Scientist: How does a small helical binder grip a surface where charged loops and exposed backbone lie beside scattered hydrophobic side chains? That is the problem at this site on a bacterial DNA-deoxyinosine glycosylase.

The target sequence is: MPERLNSFPPILPRNPRVLILGSMPGEESLRRRQYYAHPRNAFWPLMAALLGEPLPAEYEARKEMLLRHSIALWDVVGTCFRKGSLDQNIQDEELNDFPSLFDSCPGISHVFCNGTRAYTLFKGKFHPPRSIELIRLPSTSPAHAVPFERKLAAWGQIRTALNYP

The starting minibinder, of 73 residues, is: GAKDMTPDEIRDKGEADLDEVIDKYTDVDKLTADQYLKLYRKAMKAFVELKDEEGAAEKALAKAREALEEILQ

Backbone model:
């Protein structure tokens, strides 16, 4: 029987300016109940580098790093069914309530999508209520073989959105 | 090959390979979300079906390109 999967609550600073979205947590992230928990995922190293901070070892400190910089983190998919281990069997996807998020967080000016699935799902379902910029970023997955420095160049657009030099 | 990859690695590789095809022949913004997800599911199905064959990655990409050409006609 297919198993219903639930993504995580958002990480929300008091006044977010940037929202970062993945599509749905991977298996290691679901197991550990941590965003981007796979040890070879570049998300946390990229964020530390672009924010000019040493990479925290502990997950709670990583979350606090995002909060200090007014960065919210979520996923596009809220719940789904998965039959077997591959996405081709995903059924009954329910997306998260982005209209409510944008109403609650009027300071969000940019949405950055980690990978194409997040981007196409979000763009296909949501029309943000303001001139919110939507930007697709190269996936942080280790399977996306683009060098770290090239990913960092693209992800560095987040610095511009935060008005950092 | 696919036989040495976790399910997450297979999903992510399929997405990366499809991005390469899309970027080479068109632009992701010319696809609806439904079109993209249909391509993604076809590419993943082809990769899983070919996983133990020599040249599976190249064959799966060829199937993804073929599906993309049908959508763009």
């Amino acid at each position: 029987m297919p198993e219903r999967l639930n993504s995580f609550p958002p990480i929300l600073p008091r006044n977010p300016r940037v929202l970062i979205l993945g599509s749905m947590p991977g298996e290691e992230s679901l197991r550990r109940r941590q965003y981007y928990a796979h040890p070879r995922n570049a998300f946390w190293p990229l964020m530390a580098a672009l924010l000019g901070e040493p990479l925290p070892a502990e997950y709670e400190a990583r979350k606090e790093m995002l909060l200090r910089h007014s960065i919210a983190l979520w996923d596009v998919v809220g719940t789904c069914f998965r039959k077997g281990s591959l996405d081709q069997n995903i059924q009954d996807e329910e997306l998260n309530d982005f209209p409510s998020l944008f109403d609650s967080c009027p300071g969000i000016s940019h949405v950055f999508c980690n990978g194409t699935r997040a981007y196409t799902l979000f763009k296909g379902k949501f029309h943000p209520p303001r001139s919110i910029e939507l930007i697709r970023l190269p996936s942080t997955s280790p399977a996306h073989a683009v060098p770290f420095e090239r990913k960092l160049a693209a992800w560095g657009q987040i610095r511009t959105a935060l008005n950092y030099p | 090959g696919a036989k040495d990859m976790t399910p997450d690695e297979i999903r992510d590789k399929g997405e990366a390979d499809l991005d390469e095809v899309i970027d080479k022949y068109t632009d992701v913004d010319k696809l609806t979300a439904d079109q993209y997800l249909k391509l993604y599911r076809k590419a993943m199905k082809a990769f899983v079906e070919l996983k133990d064959e020599e040249g599976a990655a190249e064959k799966a990409l060829a199937k993804a390109r073929e599906a993309l050409e049908e959508i763009l006609q």

Colleague: Polar groups that give up water need replacement partners, while hydrophobic groups need a close fit. The binder meets the site mainly with its first two helices and the loop between them. Plausible as they may be, all the structures and binding effects here are computed, not measured.

Scientist: Each variant changes the running best, initially the starting binder. Is I10F+V28W predicted to bind more strongly?

Colleague: No, it appears to bind much more weakly. Binder Ile10 originally rests against target Leu86, and binder Val28 against target Tyr119 and Arg136. With both aromatics, no reliable placement emerges. The rings may be too bulky, though either could be responsible.

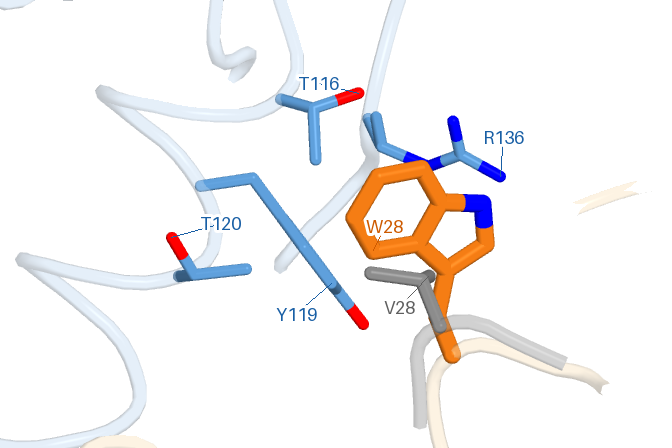
V28W, overlaid on the earlier pose, with the old side chain gray, the new one orange, and target Thr116, Tyr119, Thr120 and Arg136 blue. Dashes in these pictures mark polar contacts in a single prediction; the text follows the consensus of the predictions, so the two can differ.

Scientist: Is G1S+T6D likely to strengthen binding?

Colleague: Yes, likely, and both changes carry forward. Neither original residue has a steady target contact, nor does the new Ser1. Binder Asp6 grazes target His38, and binder Asp8 gains a hydrogen bond to the backbone of target Glu28. That polar fit may help, but neither change is isolated.

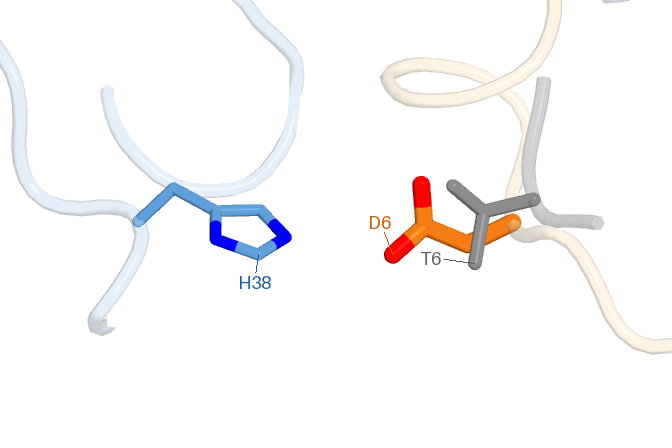
T6D beside target His38.

Scientist: Rate E9Q+G55N as positive, negative or null for affinity.

Colleague: Strongly negative, most likely. Binder Glu9 forms a salt bridge with target Arg40, while binder Gly55 has no steady partner. The variant has no dependable pose. Neutral glutamine cannot keep the charge pairing, a plausible cause, although replacing the loop glycine may also matter.

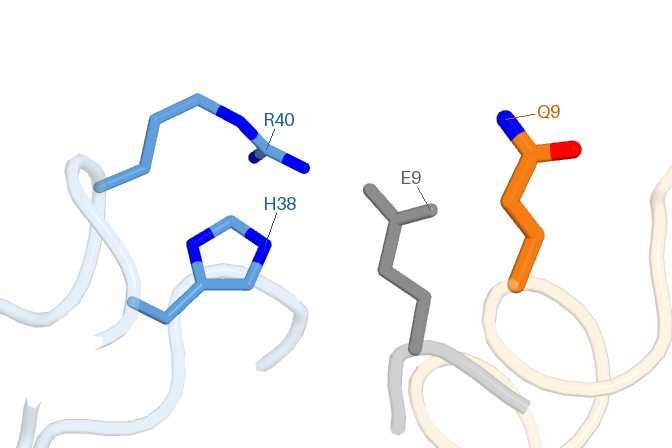
E9Q with target His38 and Arg40.

Scientist: In your opinion, does D8G+D23P bind more poorly than the running best, or not?

Colleague: Yes, it is predicted to bind far more poorly. Binder Asp8 hydrogen-bonds to the backbone of target Glu27 and Glu28, whereas glycine holds nothing. Binder Pro23 lies against target Thr116 and Arg136, where aspartate only brushed the arginine. Both new residues can also destabilize a helix.

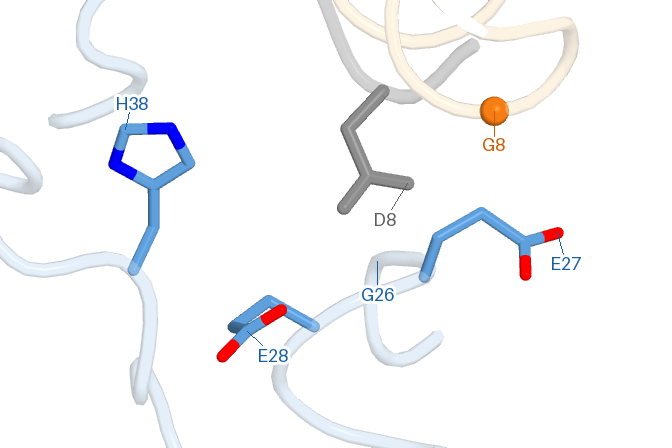
D8G with target Gly26, Glu27, Glu28 and His38.

Scientist: Is R11H+K13Y predicted to bind more strongly?

Colleague: No, it appears much weaker. Beforehand, binder Arg11 sits near the like charge of target Arg82, and binder Lys13 just reaches target Ala143. Afterwards the binder cannot be placed with confidence, a loss those sparse contacts don't explain.

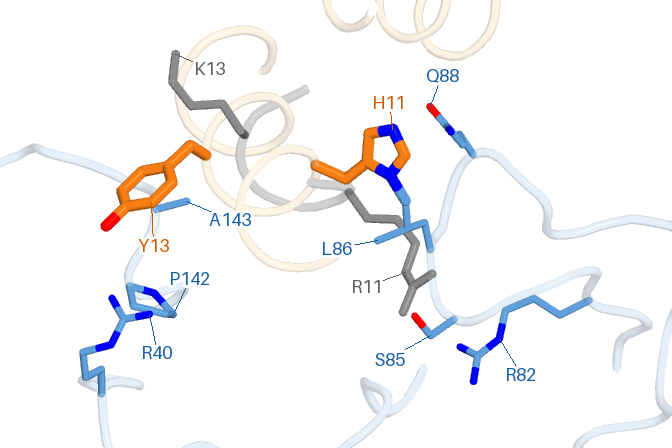
R11H+K13Y amid target residues including Arg40, Arg82, Leu86 and Ala143.

Scientist: Is K13M alone likely to strengthen binding?

Colleague: No, it probably weakens it greatly. Again there is no reliable pose, although binder Lys13 hardly meets target Ala143. Methionine and tyrosine both remove a positive charge, so that charge may matter in a way the contacts don't reveal.

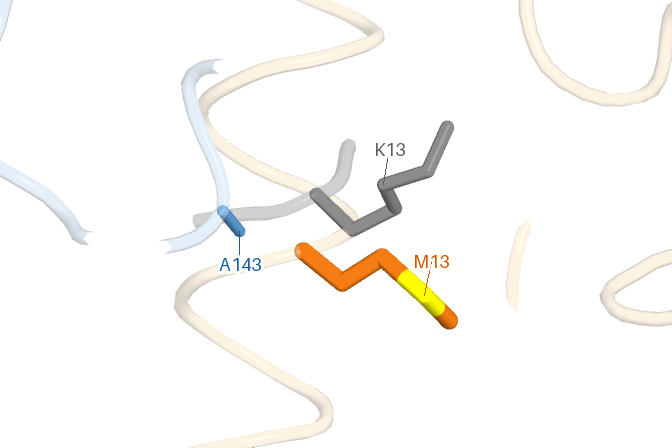
K13M beside target Ala143.

Scientist: How would you rate D8F+R11K for affinity?

Colleague: Strongly negative, most likely. Binder Phe8 leans on target Gly26 and His38 but lacks aspartate's hydrogen bonds to the target backbone. Binder Lys11 still faces a positive charge, now target Arg117 instead of Arg82. The pair seems to sacrifice polar bonds without relieving repulsion.

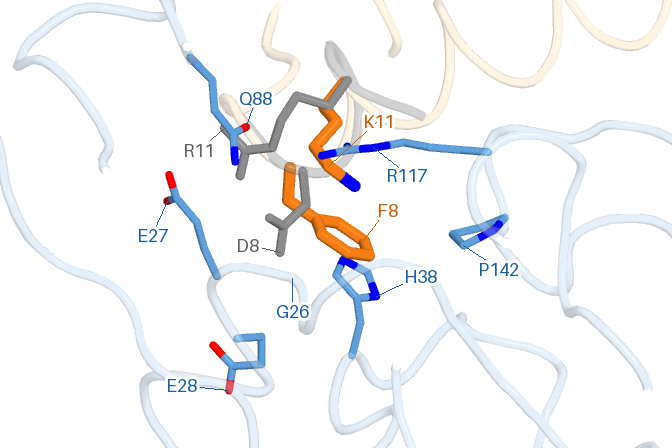
D8F+R11K amid target residues including Gly26, Glu27, His38 and Arg117.

Scientist: Would you expect V28S+R41Y to bind more poorly than the running best, or not?

Colleague: Yes, I expect much poorer binding. Binder Ser28 replaces valine's packing against target Arg136 with a hydrogen bond. Binder Tyr41 rests on target Ile90, losing arginine's bond to that backbone and its contact with target Asn89. Binder Glu15 also loses its bonds to the backbone of target Thr116 and Arg117. Either change could be costly.

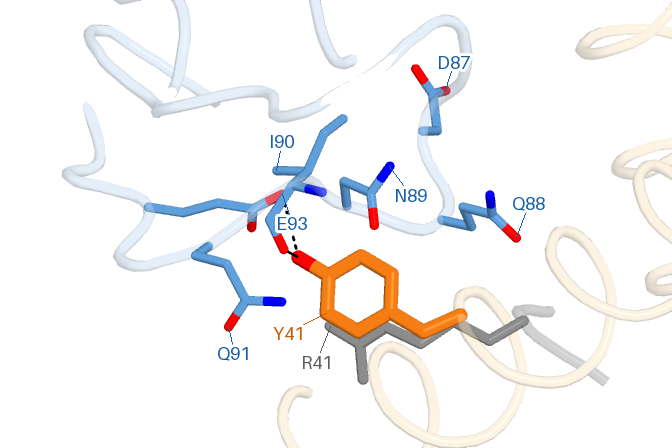
R41Y near target residues including Asn89, Ile90 and Gln91.

Scientist: Is Y36N predicted to bind more strongly?

Colleague: No, it appears to bind far more weakly. Binder Tyr36, on the second helix, spans target Thr116, Arg117 and Thr120, while asparagine reaches only Thr120. Binder Asp12 also loses its hydrogen bond to target Ser141. The broad ring probably helps seat the binder against this target helix.

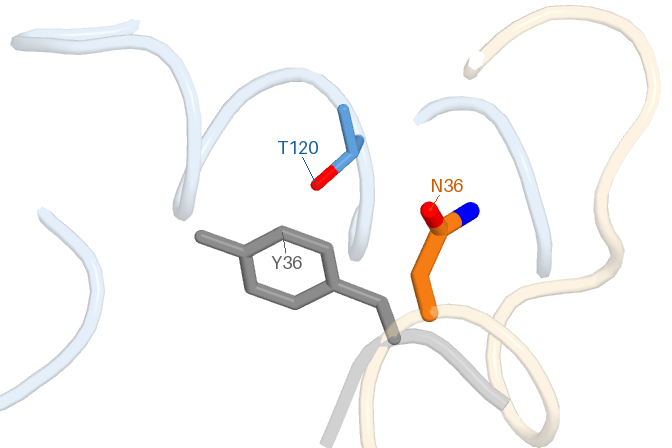
Y36N beside target Thr120, with the old binder overlaid on the new pose.

Scientist: Is D23P+D29E likely to strengthen binding?

Colleague: No, it probably weakens it greatly. Binder Glu29 keeps aspartate's hydrogen bond to target Tyr119 and salt bridge with target Lys123. Binder Pro23 again meets target Thr116 and Arg136, while binder Asp8 loses its bond to target Glu27. Proline may distort the first helix, though it never appears alone.

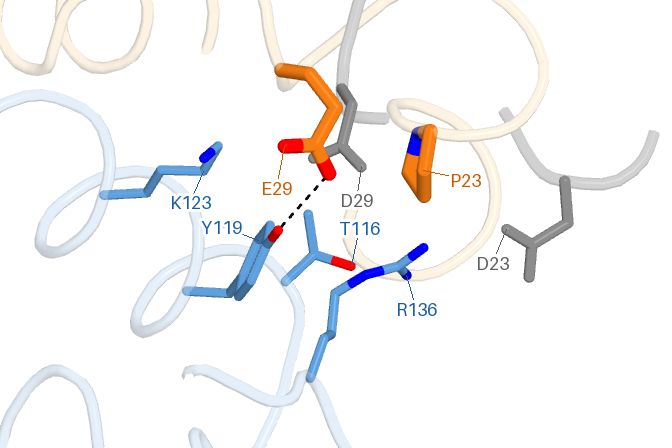
D23P+D29E with target Thr116, Tyr119, Lys123 and Arg136.

Scientist: Is G55D+E66K positive, negative or null for affinity?

Colleague: Negative, most likely. These binder positions, in a loop and the third helix, have no steady target contact before or after. Binder Glu15 loses its bonds to the target backbone, but the cause of the decline is unclear.

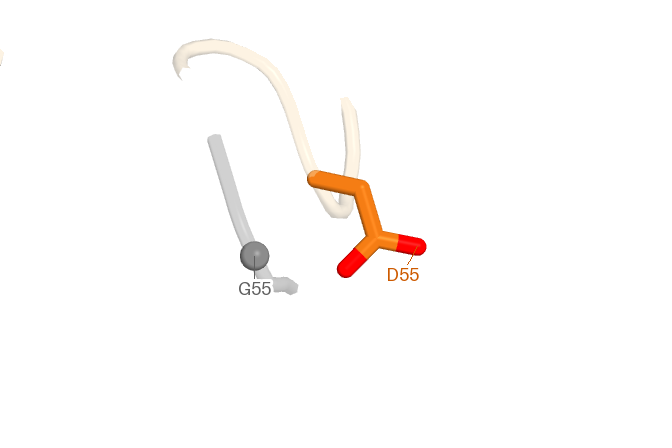
G55D, with no target residue close enough to draw.

Scientist: What is your view of R11I: does it bind more poorly than the running best, or not?

Colleague: No, it is predicted to bind more strongly, and it carries forward. Binder Arg11 sits near target Arg82, whereas isoleucine lightly touches target Leu86 and Gln88, plausibly relieving repulsion. Binder Ala33 gains contact with target Gly124, and binder Asp34 a salt bridge with target Lys125. Binder Glu15 loses its backbone partners here too, so that loss alone need not spoil a design.

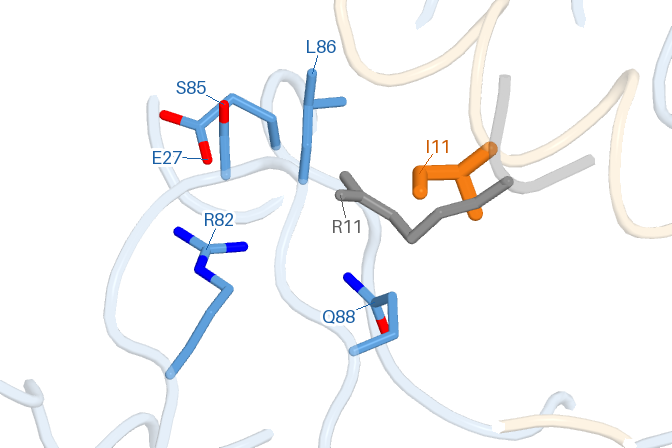
R11I near target residues including Arg82, Leu86 and Gln88.

Scientist: Is E9D+D17L predicted to bind more strongly?

Colleague: No, it appears much weaker. Binder Asp9 keeps the salt bridge with target Arg40 but loses glutamate's packing against target His38. Binder position 17 has no steady partner either way. The recently gained contacts with target Gly124 and Lys125 also disappear.

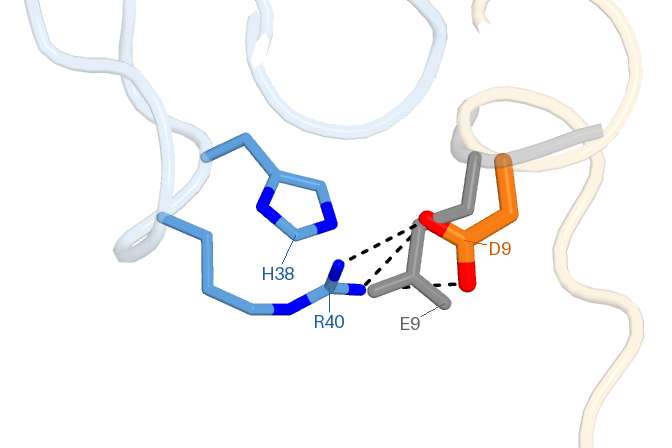
E9D, from E9D+D17L, with target His38 and Arg40.

Scientist: Is E9D by itself likely to strengthen binding?

Colleague: No, it probably weakens it, though less severely. Again the bridge to target Arg40 survives and the contact with target His38 goes. Aspartate has glutamate's charge but is one methylene shorter, so reach seems to matter.

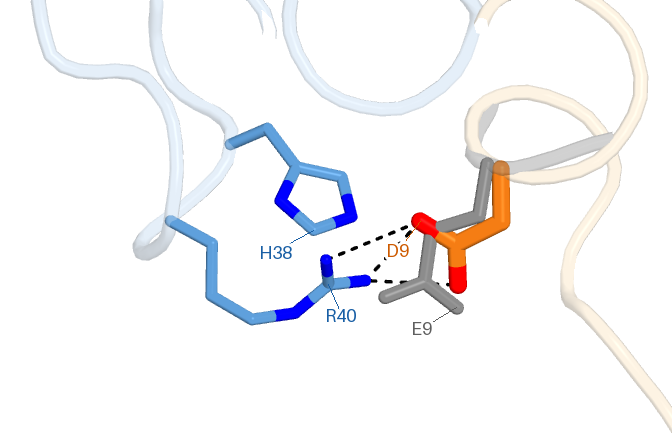
E9D alone, with target His38 and Arg40.

Scientist: Rate E9D+R41K for affinity.

Colleague: Negative, most likely. Binder Asp9 again holds target Arg40 without His38. Binder Arg41, which in the running best lies against target Gln91, becomes a lysine that only skims target Ile90. Conserving both charges appears insufficient.

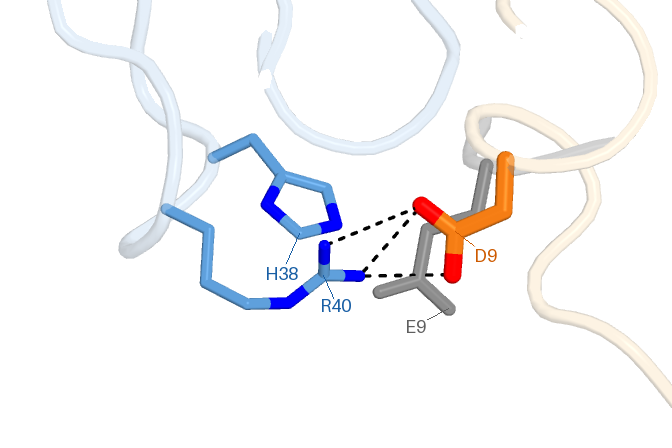
E9D, from E9D+R41K, with target His38 and Arg40.

Scientist: Would you say D17L+L61K binds more poorly than the running best, or not?

Colleague: No, it is predicted to bind more strongly, and both changes carry forward. Neither position, in the binder's first and third helices, steadily contacts the target before or after. Binder Asp19 gains a hydrogen bond to target His144, suggesting an indirect adjustment. Since D17L fares badly alongside E9D, leucine cannot be assumed helpful alone.

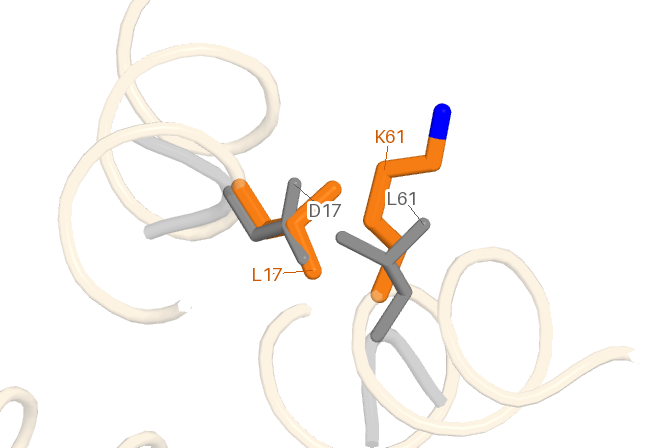
D17L+L61K, with no target residue close enough to draw.

Scientist: Is D8K+V28F predicted to bind more strongly?

Colleague: No, it appears far weaker, and the pose shifts. Binder Lys8 lies against target Met24, Pro25 and Gly26, without aspartate's hydrogen bonds. Binder Phe28 adds target Thr116 and Arg136 to valine's contact with Tyr119, but binder Glu9 loses its bridge to target Arg40. The extra packing apparently cannot replace those polar anchors.

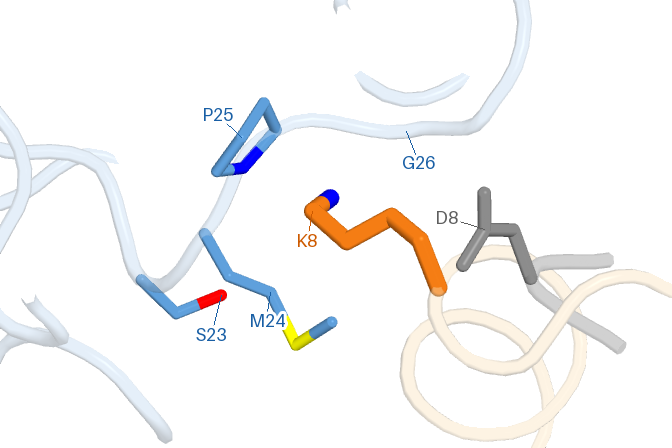
D8K with target Ser23, Met24, Pro25 and Gly26, the old binder overlaid on the new pose.

Scientist: Which design is best overall?

Colleague: The one carrying G1S+T6D+R11I+D17L+L61K. It is predicted to bind far better than the start, with a confidently modelled interface.

Its sequence is: SAKDMDPDEIIDKGEALLDEVIDKYTDVDKLTADQYLKLYRKAMKAFVELKDEEGAAEKAKAKAREALEEILQ

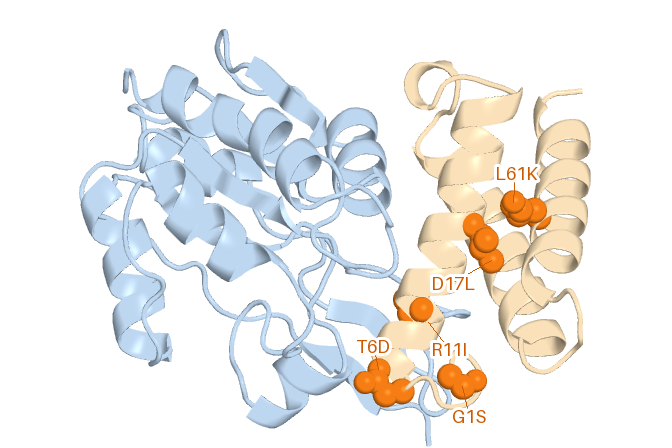
The final complex, with the target pale blue, the binder pale orange, and side chains that differ from the start as orange spheres.

Scientist: What does this target want from a binder?

Colleague: The predictions favor precisely placed acids in and just before the first helix. Binder Asp8 bonds to the backbone of target Glu27 and Glu28, and binder Glu9 pairs with target Arg40. Binder Asp6, Asp12 and Asp19 bond to target His38, Ser141 and His144, respectively. Beside target Leu86, they favor aliphatic side chains: binder Ile10, Ile11 and Val48.

Along the target helix bearing Arg117, they favor a broad ring at binder position 36, accompanied by Leu37 and Tyr40. Binder Val28 meets target Tyr119, while binder Asp29 and Asp34 pair with target Lys123 and Lys125. Single changes support Glu9, Ile11, Lys13 and Tyr36 in the binder; the rest depends on paired changes or modelled contacts.

The predictions argue against a positive charge at binder position 11, shortening Glu9, shrinking Tyr36 or replacing Lys13. More tentatively, they discourage replacing binder Asp8 or Val28, or putting proline in the first helix.